# A nanobody against a colicin immunity protein

The target was a colicin immunity protein from Enterobacterales.

Target sequence: MSIYLKDYIDSFIEKKITADEFADSYMSKWKCERDGNLLEKDEDHLSELLSSTFCLADMYNPDDDREEYELNEDQLRDGINKLVLDYLTKK

Starting nanobody, numbered sequentially along the chain: QVQLVESGGGLVRTGGSLRLSCAASGSSIRFVLSKWYRQAPGLQREWIATIMGYGIKFYASSVEGRFTGSRENEETVYLYLNNLEPEDTAVYYCEVMGHRDFEAYWGQGTQVTVSS

A model of the two together, with the target as the first chain:
């Protein structure tokens, strides 16, 4: 189903990829699955995890011009860790 | 057709509190994310809070510690405004992102006026 997105999130949580790499690649992969109508087939808990992760990645800005409503790496990582924890405890 | 409605604004004295709410009317919509903004006369609109599920919340430094957002359910968001000051006077707006369509929806705003 959307196993690639979940696996990619796990790689980021395990610190195997950087926040810059994750945010760009995750959003691109997410859009490909949306356009292929794959996201609509995920069960509710996984769908919530994947869509919420997109929102956090979309707010990520690694640069010095980051606005207050944007996230730095620590905030992005903390948010995604919490999403994953909540996903695992509801399964 | 989804429309957002903000409510809960009003006139309060310095140090007072209000609870703003934002809910969809018409069709049911599940929120993945909601944001609160405010705009005082003659100023640019200012982001003040982002509220997601699972207790994920972000606040502007100007309101952190005084304002608290919560997601009551997937269709309703609250913003609790505490220890209000005259500089908090503004129209407060809610923006939400739909879970399935990823479209942004805006409310029309609710006025908050804080008197000295």
């Amino acid at each position: 189903m959307s196993i690639y997105l979940k696996d990619y999130i796990d790689s980021f949580i395990e610190k195997k990829i950087t926040a810059d790499e994750f945010a760009d690649s995750y959003m691109s992969k997410w859009k490909c699955e949306r356009d292929g109508n794959l996201l609509e087939k995920d069960e509710d808990h996984l769908s919530e995890l994947l869509s919420s992760t997109f929102c956090l990645a979309d707010m990520y800005n690694p640069d010095d011009d980051r606005e207050e409503y944007e996230l730095n790496e620590d905030q992005l990582r903390d948010g995604i860790n919490k999403l994953v924890l909540d996903y695992l405890t509801k399964k | 057709q989804v429309q957002l409605v903000e409510s809960g604004g009003g006139l309060v004295r310095t140090g007072g509190s209000l609870r703003l709410s934002c809910a969809a009317s018409g069709s049911s919509i599940r929120f993945v994310l909601s944001k609160w903004y405010r705009q005082a006369p003659g100023l640019q609109r200012e982001w003040i809070a982002t509220i997601m599920g699972y207790g994920i919340k972000f606040y502007a430094s100007s309101v952190e510690g005084r304002f608290t957002g919560s997601r009551e359910n997937e269709e309703t968001v609250y913003l609790y405004l505490n220890n209000l000051e005259p500089e908090d006077t503004a129209v407060y707006y809610c923006e939400v992102m739909g879970h399935r369509d990823f479209e942004a929806y805006w409310g029309q705003g609710t006025q908050v006026t804080v008197s000295s």

All structures and binding outcomes here are computed predictions, and none was measured in an assay.

## CDR2 and CDR3 against the target helices

Round 1 paired G53T with F102L, and the binder was predicted to bind more tightly. Thr53 grazed target Glu48 and Leu83, where glycine had made no lasting contact. Leu102 kept the phenylalanine's contacts with target Trp30, Ser51 and Phe54 but let go of Cys55, so a smaller hydrophobic side chain seemed adequate there. Either edit could have been responsible, and both entered the working design.

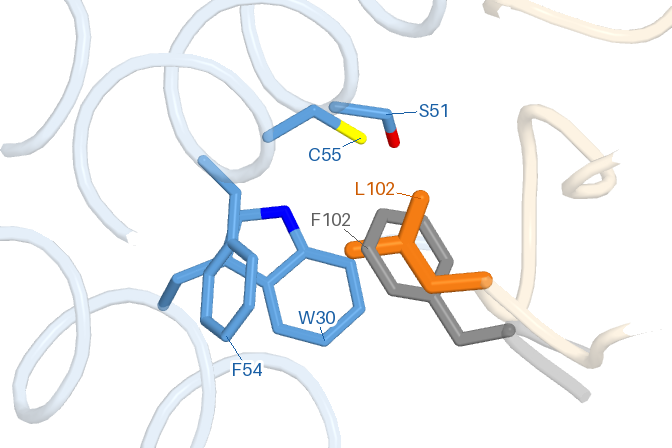
F102L beside target Trp30, Ser51, Phe54 and Cys55, with the old side chain gray, the new one orange and target residues blue. Throughout, dashed lines are the polar contacts of just the one model drawn; the description keeps to bonds found in a majority of the models.

## The binder around target Glu48 and Ser52

In round 2, R30N with T53Y was predicted to weaken binding. Binder position 30 traded its salt bridge with target Asp44 for a hydrogen bond to Glu48, and the Tyr53 ring lay against that same glutamate. Binder Arg71 lost its bridge to Glu48, perhaps through crowding. Neither edit was kept.

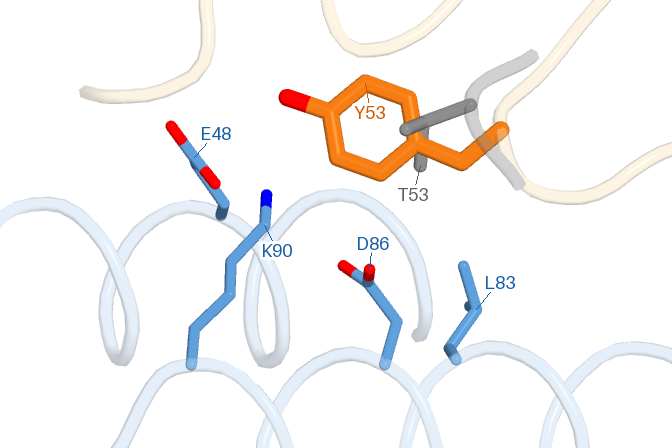
T53Y with target Glu48, Leu83, Asp86 and Lys90.

In round 3's variant, V32Q with M52R, the modelled interaction was severely weakened. Binder Val32 had rested against target Glu48, and binder Met52 against Ser52 and Leu56. The variant could not be placed reliably, leaving no new contacts to read. Burying polar or charged groups in place of hydrophobic ones was a plausible cause, and the pair was dropped.

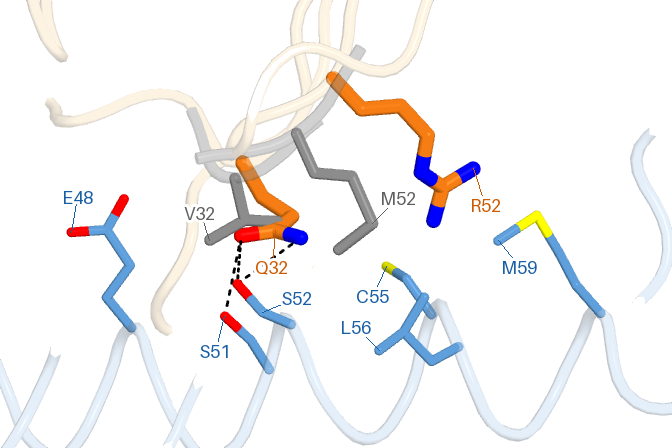
V32Q and M52R with target Glu48, Ser51, Ser52, Cys55, Leu56 and Met59.

Following V32I in round 4, the binder was expected to bind about as tightly as the working design. The extra methylene extended contact from target Glu48 to Ser51 and Ser52, and binder Tyr54 gained a hydrogen bond to Glu48. The site evidently had room, but valine stayed.

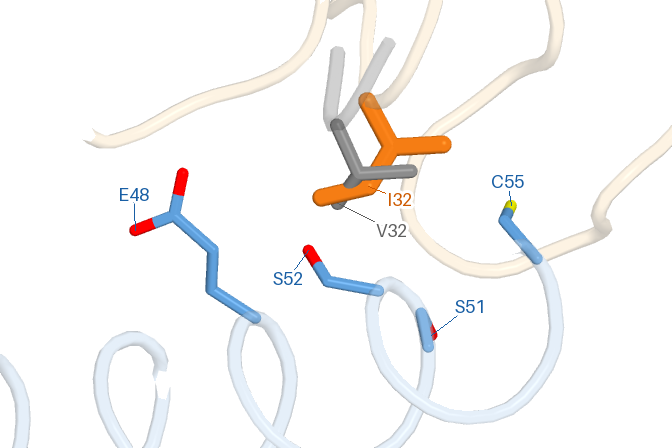
V32I with target Glu48, Ser51, Ser52 and Cys55.

Round 5 tried R30N alone, which was predicted to leave binding essentially unchanged. Asn30 again hydrogen-bonded to target Glu48, and the salt bridges from binder positions 30 and 71 again disappeared. That pointed to Tyr53, alone or in combination, as the liability in round 2. Arg30 was retained.

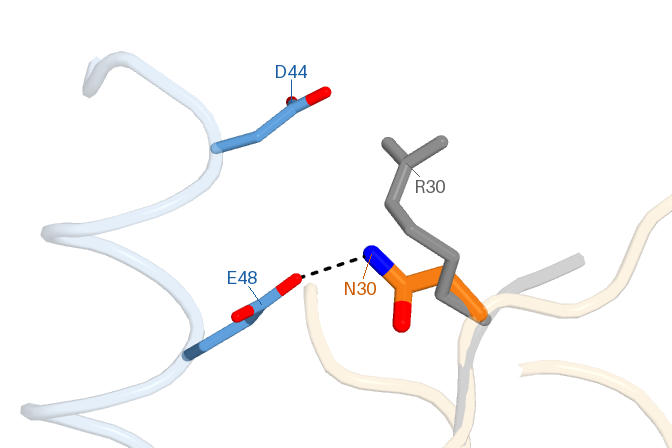
R30N with target Asp44 and Glu48.

With T53I in round 6, the computed interaction was preserved. Isoleucine settled against target Ser52 and Leu83, a fuller contact than threonine had made, while binder Arg30 gained a bridge to Glu48 and Arg71 lost one. These shifts may have cancelled, and Thr53 remained.

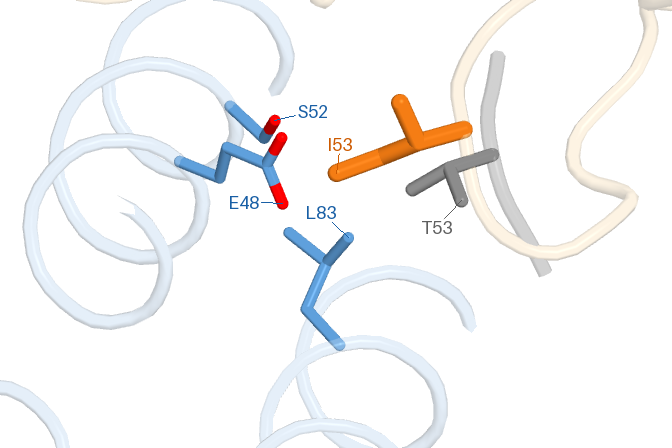
T53I with target Glu48, Ser52 and Leu83.

Following R30H in round 7, the binder was predicted to hold the target more tightly. Like asparagine, histidine gave up target Asp44 and hydrogen-bonded to Glu48, but this time the bridge from binder Arg71 survived. Letting both side chains engage that carboxylate may have been the advantage. His30 joined the working design.

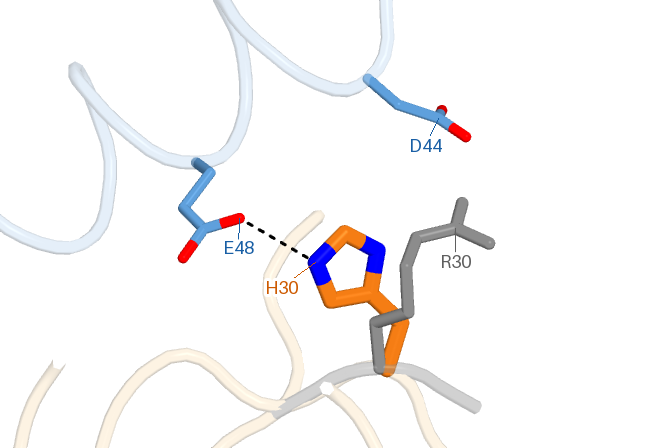
R30H with target Asp44 and Glu48.

## The CDR loops from target Asp44 to Asp86

Round 8 combined V32I, Y54A, H99L and D101N, which together were predicted to strengthen binding. Leu99 lost histidine's side-chain hydrogen bond to target Ser47, but lay along Asp44, Ser47 and Glu48 and kept a backbone bond to Ser51. Binder Arg100 picked up a bond to Ser47.

Ala54 sat against target Leu83 and Asp86, where tyrosine had reached Lys82, Leu85 and Asp86. Ile32 touched target Glu48 and Ser51, while Asn101, like the aspartate, only skimmed Trp30 and Arg34. Removing a negative charge near an acidic target might have helped, but no single edit could be credited. All four were carried forward.

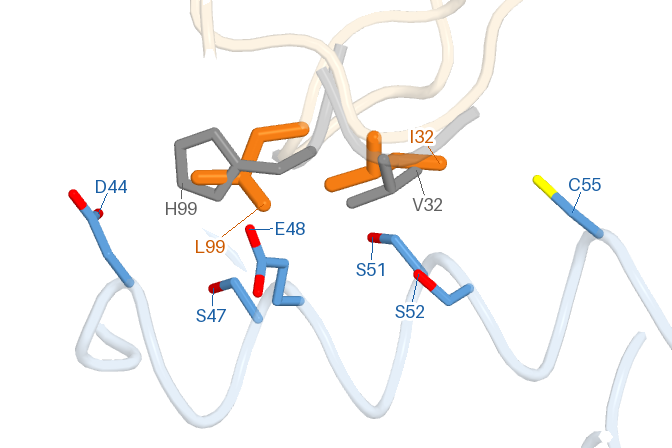
H99L and V32I with target Asp44, Ser47, Glu48, Ser51, Ser52 and Cys55.

In round 9's variant, A54S, I56V, L99P and L102I, the modelled interaction was greatly weakened. Each edit gave up some packing: Ser54 and Val56 both lost target Leu83, Ile102 lost Phe54, and Pro99 lost Asp44, Ser47 and Glu48. Binder His30 and Arg71 also released Glu48. The cost may have been cumulative, and the set was discarded.

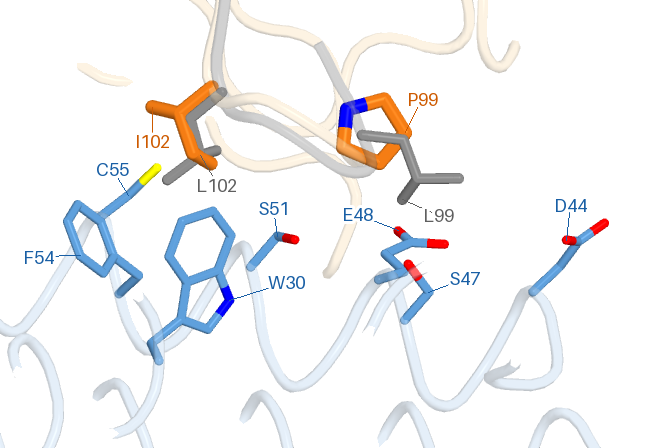
L102I and L99P with target Trp30, Asp44, Ser47, Glu48, Ser51, Phe54 and Cys55.

Following H30N, T53Y, A54H and F58A in round 10, the binder was expected to bind far less tightly. Ala58 could not reach target Leu56 and Leu71, which phenylalanine had covered, and Asn30 and binder Arg71 both lost Glu48. New hydrogen bonds from Tyr53 to target Glu48 and His54 to Asp86 apparently did not compensate. None of the edits was adopted.

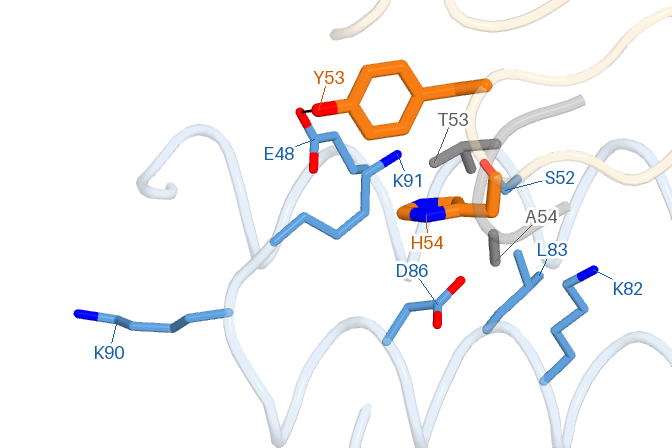
A54H and T53Y with target Glu48, Ser52, Lys82, Leu83, Asp86, Lys90 and Lys91.

## The surface around target Cys55 and Leu56

In round 11, M52H was predicted to weaken binding sharply. Methionine had lain against target Ser52 and Leu56. Histidine met Cys55, Leu56 and Met59 instead, and binder Phe58 lost Leu56. A rigid, polar ring probably suited this greasy patch poorly, so Met52 stayed.

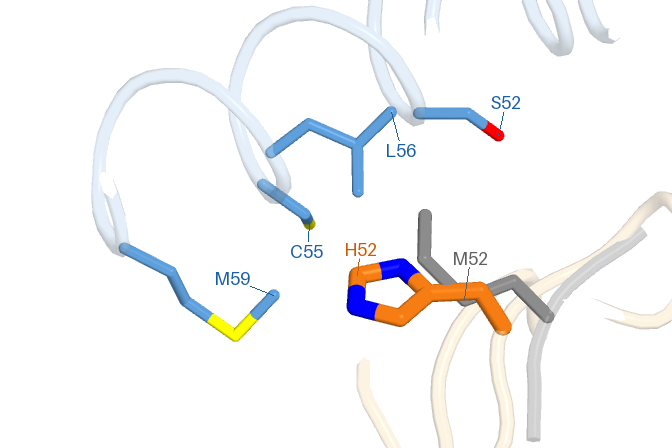
M52H with target Ser52, Cys55, Leu56 and Met59.

With I32L, Y59R, M97F and L102S in round 12, the computed interaction was much weakened. The binder shifted on the target, and Leu32 held Ser51 but lost Glu48. Arg59 and Phe97 lost their predecessors' glancing contacts with target Glu68 and Cys55, respectively. Ser102 abandoned target Trp30, Ser51, Phe54 and Cys55 altogether, which made it the likeliest culprit, though it was not isolated. The working design stood.

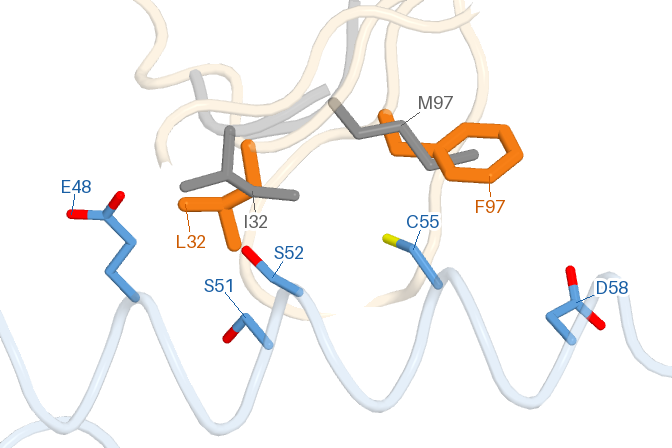
I32L and M97F with target Glu48, Ser51, Ser52, Cys55 and Asp58.

Following M52L in round 13, predicted binding was about as tight as before. Leucine kept target Ser52 and Leu56 and added Cys55. Set beside histidine, this suggested that the position needed aliphatic character more than methionine itself. The edit was not taken up.

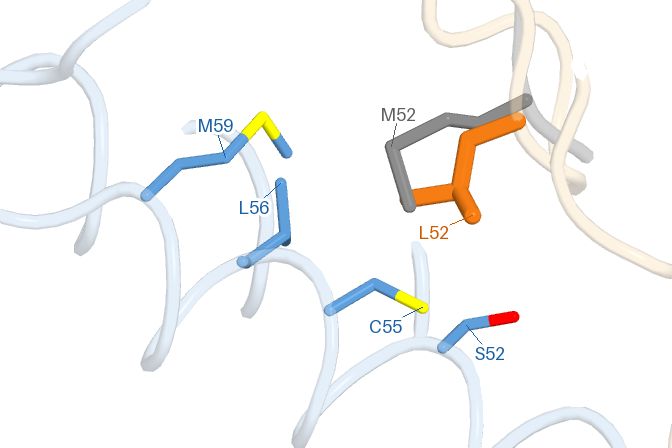
M52L with target Ser52, Cys55, Leu56 and Met59.

In round 14, I32W was predicted to weaken binding. The indole left target Glu48 and spread over Ser51, Ser52 and Cys55, while binder Leu102 lost Cys55 and binder Trp47 lost Glu68. Its bulk may have unseated contacts that valine and isoleucine allowed. Ile32 was kept.

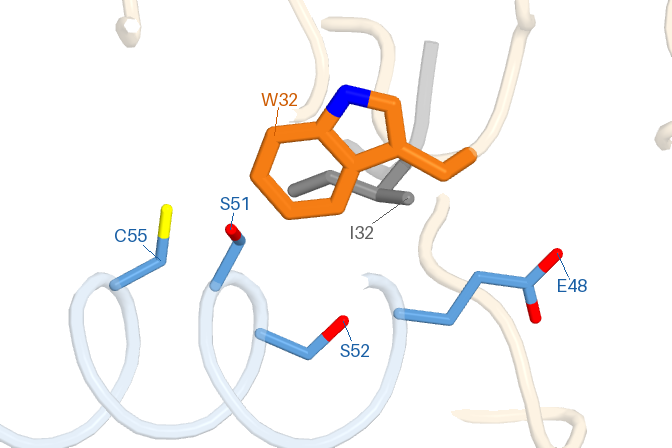
I32W with target Glu48, Ser51, Ser52 and Cys55.

## Loop positions in and beside the interface

In round 15's S34T variant, the modelled interaction was preserved. Neither serine nor threonine at this binder position made lasting contact with the target, which fitted the lack of effect. Ser34 remained.

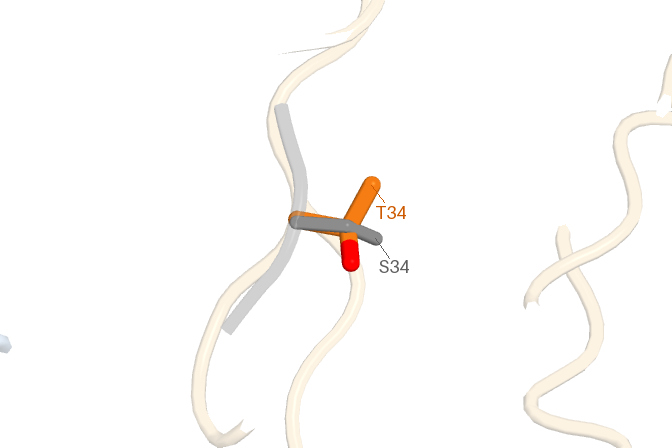
S34T, with no target residue near enough to draw.

Following I32Y, I56V, R100I and N101L in round 16, the binder was expected to bind less tightly. Tyr32 and Val56 kept their predecessors' partners, while Leu101 lost its faint touch on target Trp30 and Arg34. Ile100 made a backbone bond to target Arg34 but surrendered arginine's salt bridge to Asp44 and hydrogen bonds to Ser47 and the Asp42 backbone. Binder Leu99 also slipped off Ser47, Glu48 and Ser51. Losing this polar anchor seemed the best explanation, though four edits left it uncertain. All were dropped.

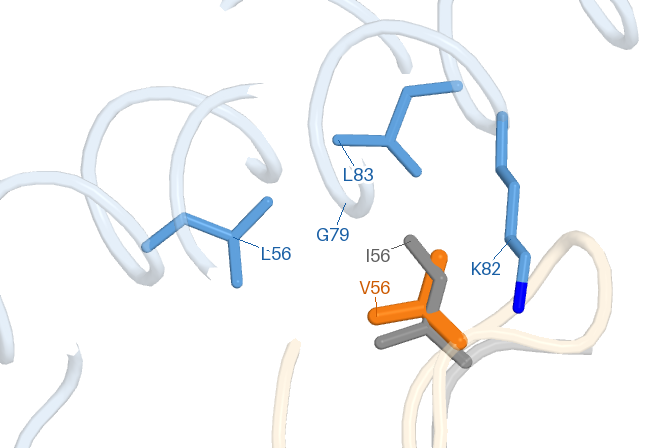
I56V with target Leu56, Gly79, Lys82 and Leu83.

In round 17, E103D was predicted to leave binding about the same. The edit shortened a binder side chain and kept its charge, and neither version engaged the target. Glu103 stayed.

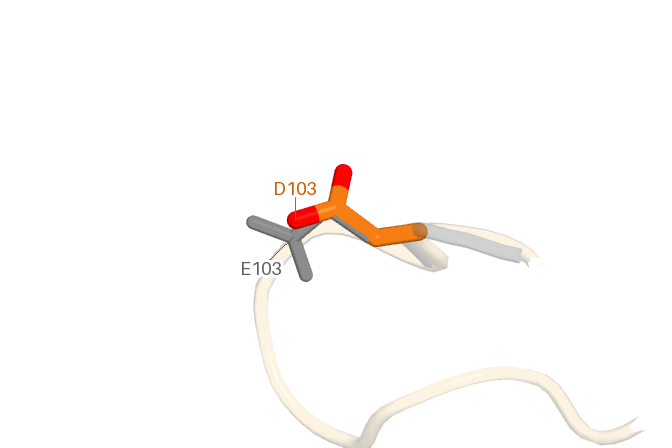
E103D, with no target residue near enough to draw.

## What this target wants from a binder

The best design came from round 8 and carried R30H, V32I, G53T, Y54A, H99L, D101N and F102L. It was predicted to bind far better than the starting nanobody, with a confidently modelled interface.

Final sequence: QVQLVESGGGLVRTGGSLRLSCAASGSSIHFILSKWYRQAPGLQREWIATIMTAGIKFYASSVEGRFTGSRENEETVYLYLNNLEPEDTAVYYCEVMGLRNLEAYWGQGTQVTVSS

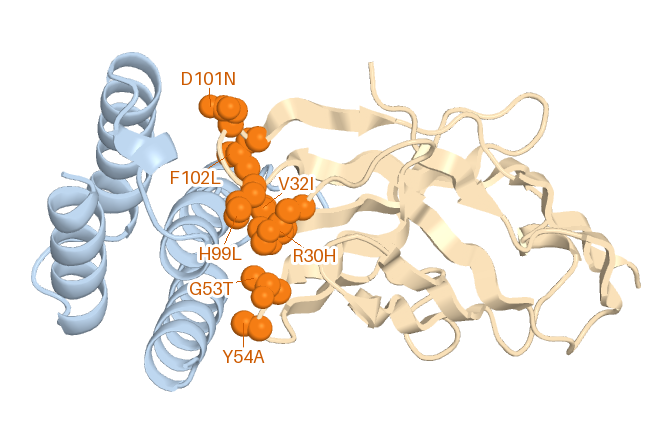
The final complex, with the target pale blue, the binder pale orange and side chains that differ from the start as orange spheres.

The predictions favored a hydrophobic center. Binder position 52 suited methionine or leucine against target Leu56, and position 32 suited valine or isoleucine near Ser51. Binder Leu102 covered target Trp30 and Phe54, Phe58 covered Leu56 and Leu71, and Ile56 met Gly79, Lys82 and Leu83. Support for those three came only from combined edits.

On the acidic side, the predictions favored binder His30 alongside Arg71 at target Glu48 and, less certainly, Arg100 at Asp44 with Leu99 beside it. Threonine or isoleucine served at binder position 53, and alanine sufficed at 54. Binder Leu33 on target Cys55, Trp47 on Glu68 and Tyr69, and Ser61 on Glu68 also contributed contacts but were never edited.

The predictions argued most directly against histidine at binder position 52 and tryptophan at 32. More tentatively, they disfavored tyrosine at 53, arginine at 52, glutamine at 32, proline at 99, small side chains at 58 or 102, and removal of Arg100. Added contacts did not by themselves improve predicted binding, and conservative edits outside the interface made little difference.